Designing a nanobody against CbiG

The surface this nanobody covers on CbiG, a cobalamin biosynthesis protein from Tritonibacter multivorans, consists of a beta strand and the helices and loops around it. The binder meets it with its CDR3 loop and part of its framework. All structures and binding effects described here come from computation, and none has been measured.

Target sequence: MICAGLGLNSAVTADELAELLAQAPQRPEQIAILRSKQTVQGFTAFASLCPIKVIALDETEIVGEQVLTHSERVFARFGTGSVAEALALVAARLSTEPPAQAQLLGPRLISSSGHATLALAATTPAETQT

Starting nanobody: QVQLVESGGGLAKPGGSLRLSCVATGTLSRITDMGWYRQAPGKDRELVAEISEDGTTKYADSVKGRFTISRDDAKNAVYLQMSDLKSEDTAVYYCNITEERRLHGRLGDYLYWGQGTRVTVSS

This is the structural model for those sequences.
Amino acid sequence: MICAGLGLNSAVTADELAELLAQAPQRPEQIAILRSKQTVQGFTAFASLCPIKVIALDETEIVGEQVLTHSERVFARFGTGSVAEALALVAARLSTEPPAQAQLLGPRLISSSGHATLALAATTPAETQT
Amino acid sequence: QVQLVESGGGLAKPGGSLRLSCVATGTLSRITDMGWYRQAPGKDRELVAEISEDGTTKYADSVKGRFTISRDDAKNAVYLQMSDLKSEDTAVYYCNITEERRLHGRLGDYLYWGQGTRVTVSS
Repeated sequence: MICAGLGLNSAVTADELAELLAQAPQRPEQIAILRSKQTVQGFTAFASLCPIKVIALDETEIVGEQVLTHSERVFARFGTGSVAEALALVAARLSTEPPAQAQLLGPRLISSSGHATLALAATTPAETQT
Repeated sequence: QVQLVESGGGLAKPGGSLRLSCVATGTLSRITDMGWYRQAPGKDRELVAEISEDGTTKYADSVKGRFTISRDDAKNAVYLQMSDLKSEDTAVYYCNITEERRLHGRLGDYLYWGQGTRVTVSS
């Protein structure tokens, strides 16, 4: 299963989010955002027309996620190096019952304005360890 | 595909009334919260009213005693009865629905937003 994580600020537009999703190298089956961002105008307009399921996750659920981006500013605020990459990993791991392992499919994408970021993660094959 | 369809907005005079409706189309399993938000030009989107699965309601202070939220789970619908309308109630009103994610240890909710219905209160 492929899941996206979406990081955004209050200045984002719905057109930017749609364009950013269209740039993804693979189509995600689910998109995760922070619950604290669920009322941002550009996001709510995007979500009202989005055919992909959207999931709200709490900030506490992404703390400590090991990601490719190492932003010290983001780590100080959220406890991870990248909100988008962390959301993608958490969403992918918890897309199955029981939870699967997941990995990022590459570095995050950034919208042309810089107001939004998108990361993709996929479930990985089960490991043989016990 | 789930879509939320709002209706009932329009033009009202101060002291007037409007009833907003929002119906979810498509298949939903378990709706936890349903609510109404509004956004006036140049302002952030704010909560107006929310109703939980057990019928518990929450209102913004600015609308308490004037607005009433209700839900009809058989129709996947949420309603906002607006009375004693004021000019500061002028905004686009958005329906929001959350759906329980059916994984054990419930983590996160599915989010749905409507496209909005405009309410204008003018003398």

Numbering runs sequentially along each chain, without an antibody scheme. Mutations are always in the binder, in CDR3 unless stated, and the residues they touch are the target's. Each variant is built on, and compared with, the best design so far.

What does G108H+D109A+Y112H do to the starting design? G108 grazes target I55, A56 and L57, D109 forms a salt bridge with R35 and pairs its backbone with A56, and Y112 hydrogen-bonds to K53.

Prediction: A large loss, with no reliable binding pose. Removing the salt bridge may contribute, but the three mutations cannot be separated.

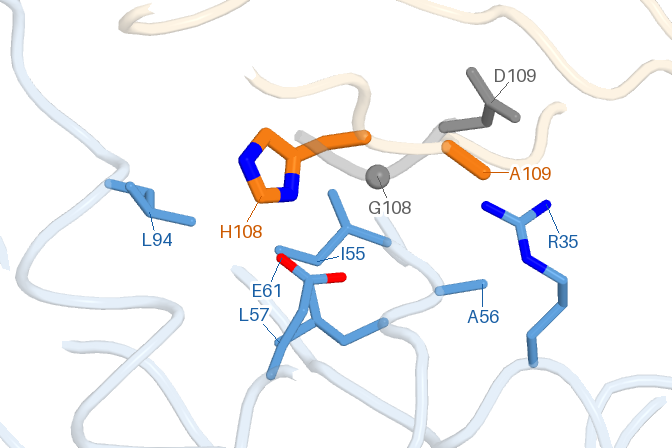
D109A and G108H near target R35, A56 and L57, with old side chains gray, new ones orange and target residues blue. Throughout, dashed lines are the polar contacts of just the one model drawn; the text counts only contacts that most of the models share.

How does Y110N+L111A fare? Y110 rests on target K53 and I55, while L111 lies against Q38, F43 and A56 and pairs its backbone with V54.

Prediction: Affinity is much lower, and the binder cannot be placed with confidence. Both replacements are smaller, probably leaving too little nonpolar surface to cover the strand.

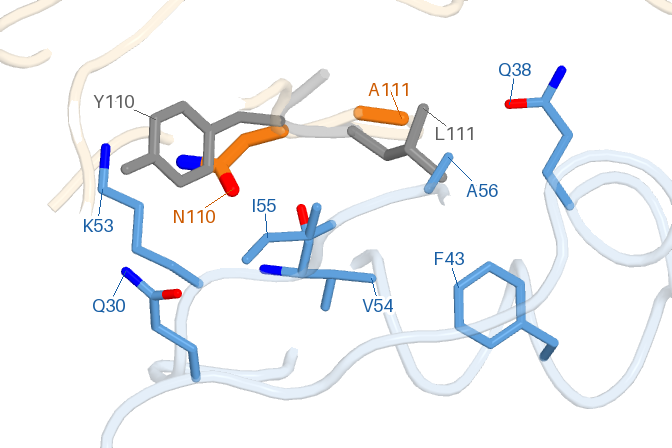
L111A and Y110N, laid onto the earlier pose, near target F43, K53 and I55.

What about E99W+H104N? E99 only brushes target K53, and H104 leans on E97.

Prediction: The pair is very harmful, leaving the pose uncertain. The old contacts offer little explanation.

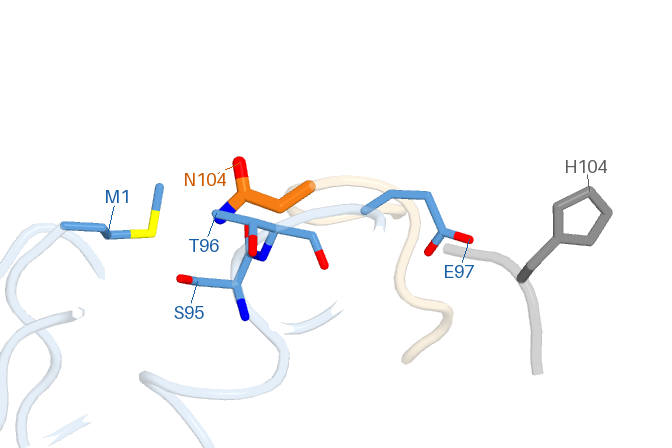
H104N, laid onto the earlier pose, near target T96 and E97.

L103 makes only glancing contact with target L94 and S95. What happens with L103Q?

Prediction: Affinity decreases sharply, and no dependable pose emerges. Such light contacts do not explain this, though leucine might support the loop's shape.

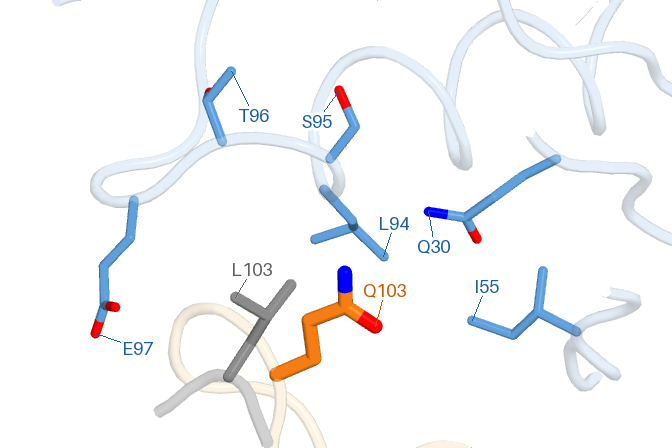
L103Q near target L94, S95 and E97.

What does H104S do to the binder, whose histidine sits against target E97?

Prediction: It is helpful, and this becomes the best design so far. Serine hardly reaches E97, so the benefit may come from relieving crowding.

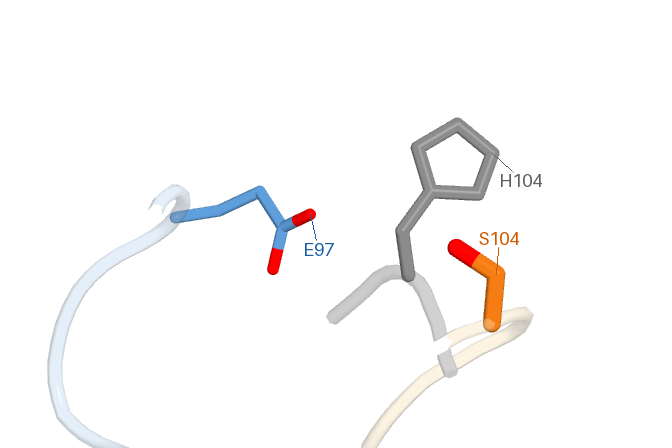
H104S beside target E97.

D109 lies against target R35, salt-bridges to it and shares a backbone hydrogen bond with A56. What is the effect of D109L?

Prediction: A large loss, without a credible pose. Leucine is similar in shape but uncharged, and apparently offers nothing to replace the ion pair.

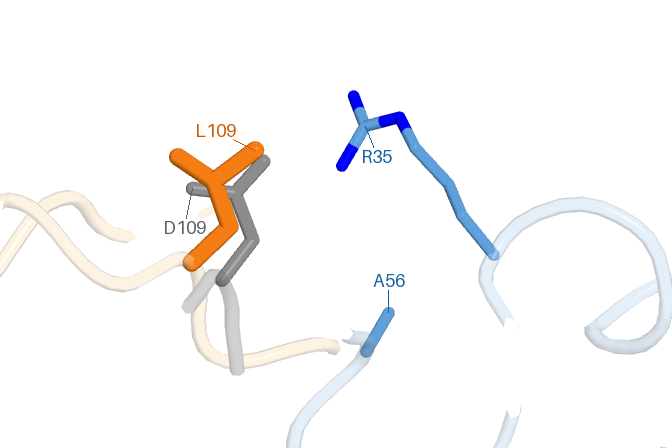
D109L beside target R35 and A56.

How does D109T compare, placing a hydroxyl where aspartate meets target R35?

Prediction: Affinity is far lower and the pose is unresolved. A short, neutral polar group seems a poor substitute for the carboxylate.

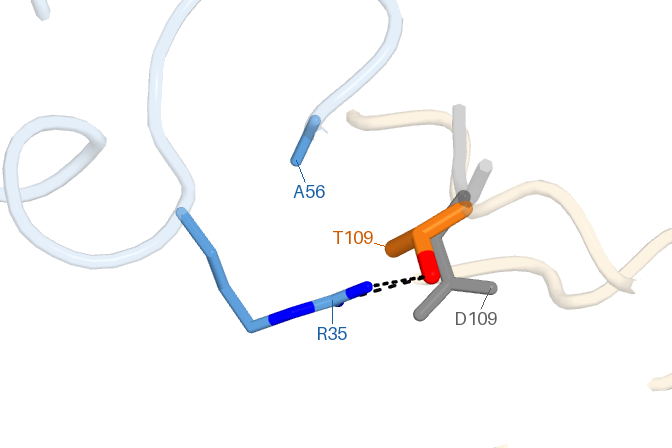
D109T beside target R35 and A56.

And D109V, which puts a branched, strand-favoring residue at the same contact with target R35 and A56?

Prediction: It is very harmful, again with no trustworthy pose. Suiting a strand evidently does not make up for the lost salt bridge.

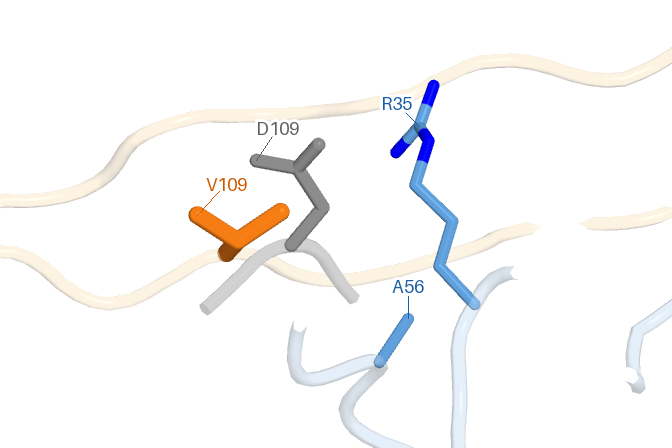
D109V beside target R35 and A56.

What follows from Y110D, which swaps the ring lying on target K53 and I55 for an acid?

Prediction: Affinity falls steeply, and no pose is convincing. Aspartate could attract the lysine, but covering nonpolar I55 probably matters more.

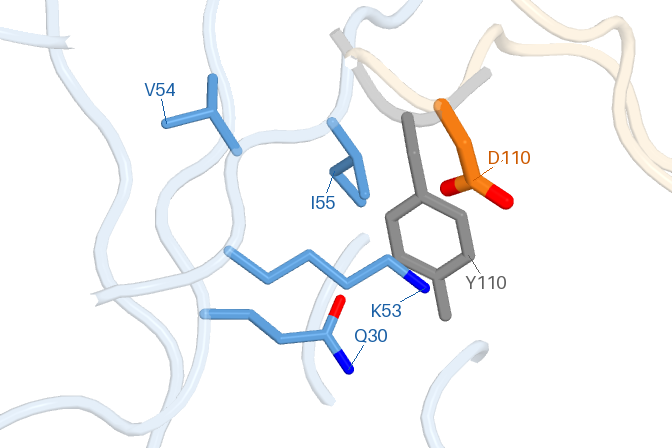
Y110D near target K53 and I55.

How does G108Y+Y110L+Y112F perform? G108 skims target A56 and L57, Y110 covers K53 and I55, and Y112 now just brushes K53.

Prediction: A large loss, with the binder's placement uncertain. Tyrosine may be too bulky at 108, or leucine may not replace the ring at 110.

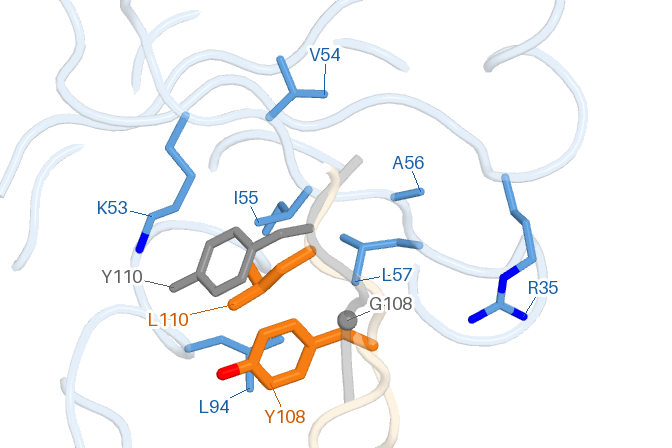
Y110L and G108Y near target K53, I55 and L57.

What comes of G108V+D109Y? The glycine scarcely meets target A56 and L57, and the aspartate holds R35 and the backbone of A56.

Prediction: Affinity is much higher, making this the best design so far. V108 settles on target I55 and L57. Y109 lies against R35 and A56, keeps the backbone bond and hydrogen-bonds to D58.

The pose also shifts. Binder D33 gains a salt bridge with target R35, framework Y37 moves from target T39 to T44, and framework R45 reaches target A45, while binder Q39 lets go of target Q41. Added nonpolar contact and a new charged partner for R35 plausibly explain the gain, though neither mutation is tried alone.

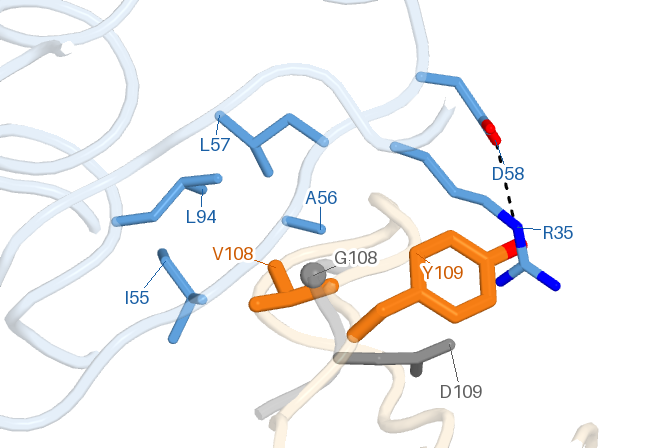
D109Y and G108V near target R35, I55, L57 and D58.

What does S104N+Y109Q do? S104 now hydrogen-bonds to target E97 and touches P99, while Y109 engages R35, A56 and D58.

Prediction: Affinity decreases greatly, and the pose is no longer reliable. Glutamine lacks a flat face to lay against R35, but asparagine at 104 could also be responsible.

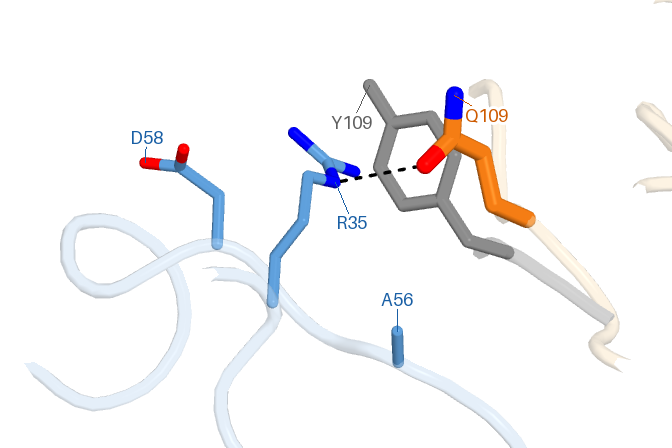
Y109Q near target R35, A56 and D58.

How about R106Y+V108L+Y109F? R106 salt-bridges to target E61 and touches L94, V108 covers I55 and L57, and Y109 bonds to D58 while resting on R35 and A56.

Prediction: Affinity is lower. Y106 contacts target E61, V90 and L94, L108 extends to L94, and F109 stays on R35 and A56. The salt bridge and the D58 bond are gone, and the bulkier residues at 106 and 108 may crowd each other near L94.

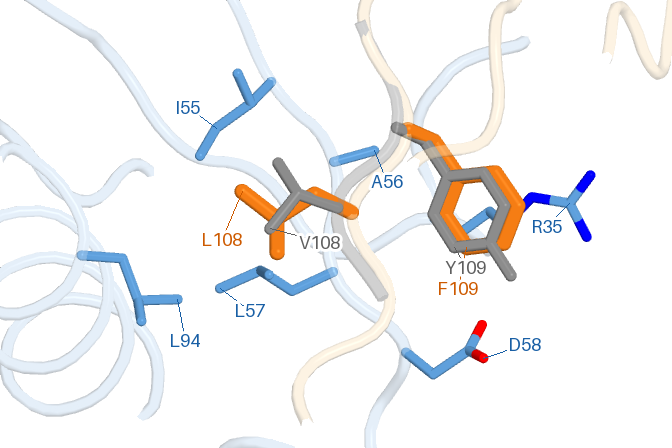
Y109F and V108L near target R35, L57, D58 and L94.

Y109 touches both basic R35 and acidic D58 on the target. What is the result of Y109R?

Prediction: It is very harmful. Arginine salt-bridges to D58 and keeps the A56 backbone bond, but brings its positive charge close to R35, and that repulsion likely dominates. Binder T98 also loses a hydrogen bond to target Q38.

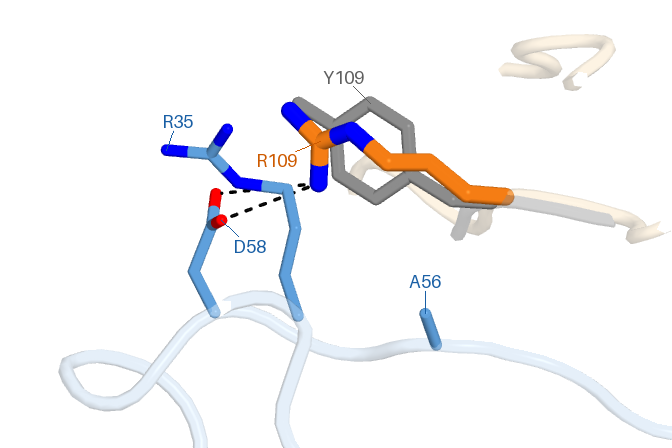
Y109R near target R35, A56 and D58.

What happens with L103M+L107F+Y109F? L103 grazes target L94 and E97, L107 grazes L57 and E61, and Y109 meets R35, A56 and D58.

Prediction: The combination is harmless, with affinity about the same, and is not carried forward. M103 rests on target E97, F107 hardly touches L57, and framework R45 gains a backbone hydrogen bond to target Q41. F109 keeps its contacts with R35 and A56 but loses D58, suggesting that the ring matters more than the hydroxyl, unless the other changes compensate.

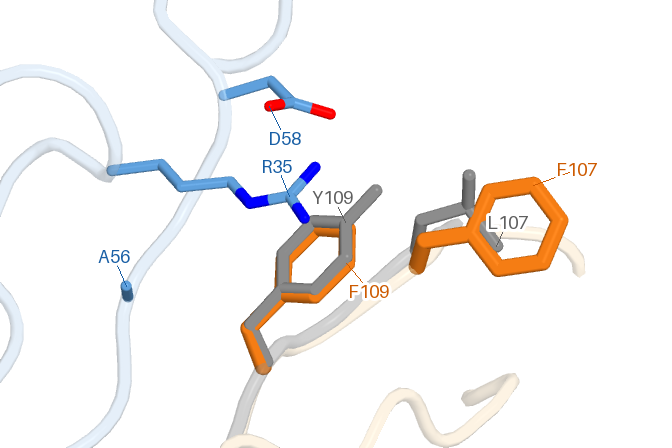
Y109F and L107F, with target R35, A56 and D58.

How does S29F+R106V+Y110F fare? S29, in CDR1, has no lasting target contact, R106 touches target E61 and L94 and salt-bridges to the former, and Y110 lies on K53 and I55.

Prediction: Affinity increases, giving a new best design so far. V106 still contacts E61 and L94 without the salt bridge, F110 rests on I55, and F29 makes no steady contact. Y109 gains a hydrogen bond to target R35, and framework R45 gains one to the backbone of target T44. Compact nonpolar packing may help, but no single mutation can take the credit.

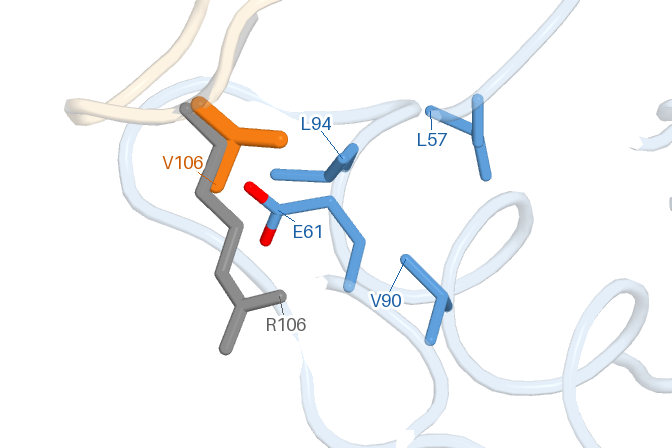
R106V near target L57, E61, V90 and L94.

T32, in CDR1, has no persistent contact with the target. What does T32N change?

Prediction: A large loss. N32 hydrogen-bonds to target R35, while framework R45 loses its bond to the backbone of target T44. The new bond may disturb how the binder sits, although the contacts hardly account for so big an effect.

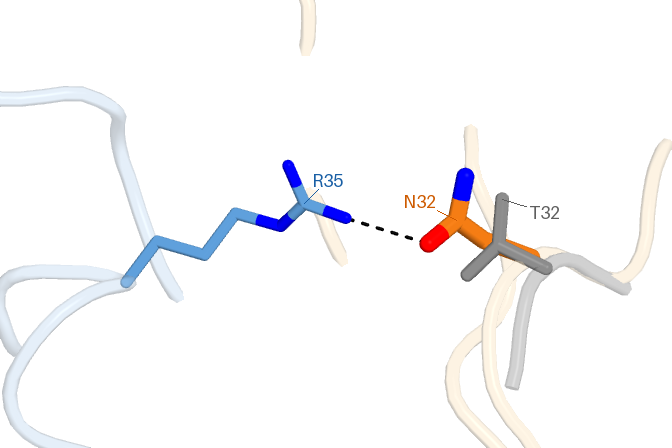
T32N beside target R35.

What is the effect of S104T+V108I+L111V? S104 touches target P99, V108 covers I55 and L57, and L111 reaches Q38 and F43 while pairing with the backbone of V54.

Prediction: Affinity is far lower. T104 stays on P99 and I108 adds L94, but V111 loses Q38 and F43, keeping only contact with V54. The shorter side chain at 111 is a plausible cause, though extra bulk at 104 or 108 may contribute.

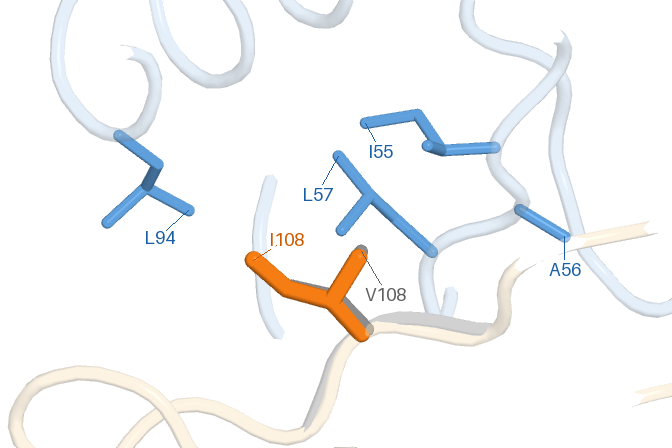
V108I near target I55, L57 and L94.

The best design overall carries S29F+H104S+R106V+G108V+D109Y+Y110F. Its predicted affinity is much higher than that of the start, and its interface is modelled with confidence.

Final nanobody: QVQLVESGGGLAKPGGSLRLSCVATGTLFRITDMGWYRQAPGKDRELVAEISEDGTTKYADSVKGRFTISRDDAKNAVYLQMSDLKSEDTAVYYCNITEERRLSGVLVYFLYWGQGTRVTVSS

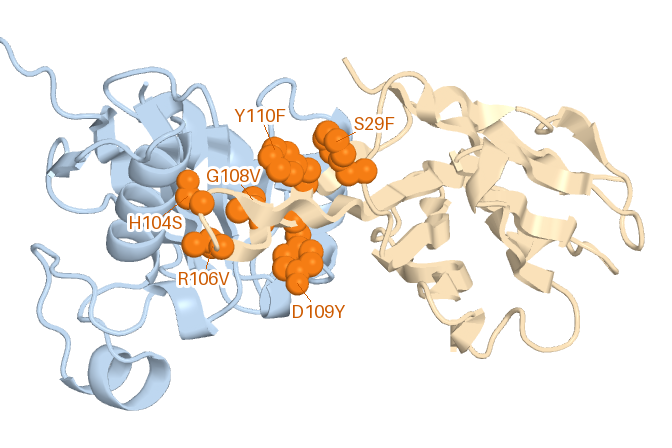
The final complex, with the target pale blue, the binder pale orange and side chains that differ from the start as orange spheres.

The predictions favor a CDR3 that pairs with the target strand, through backbone bonds from binder 109 to target A56 and from binder 111 to target V54, and covers it with nonpolar side chains. They favor valine at 108 over I55 and L57, an aromatic ring at 109 against R35, another at 110 on I55, and leucine at 111 to reach Q38 and F43. Further along, serine suits 104 near P99, and valine fits 106 near E61 and L94. Framework Y37, R45 and W113, never varied here, cover the target helix around T44 to S48.

The predictions disfavor positive charge at 109, small uncharged replacements for its original aspartate, aspartate at 110, glutamine at 103 and asparagine at 32. Shortening L111 or going larger than valine at 108 also accompanies predicted losses, though only in combination with other mutations. An added salt bridge or hydrogen bond does not by itself ensure higher predicted affinity.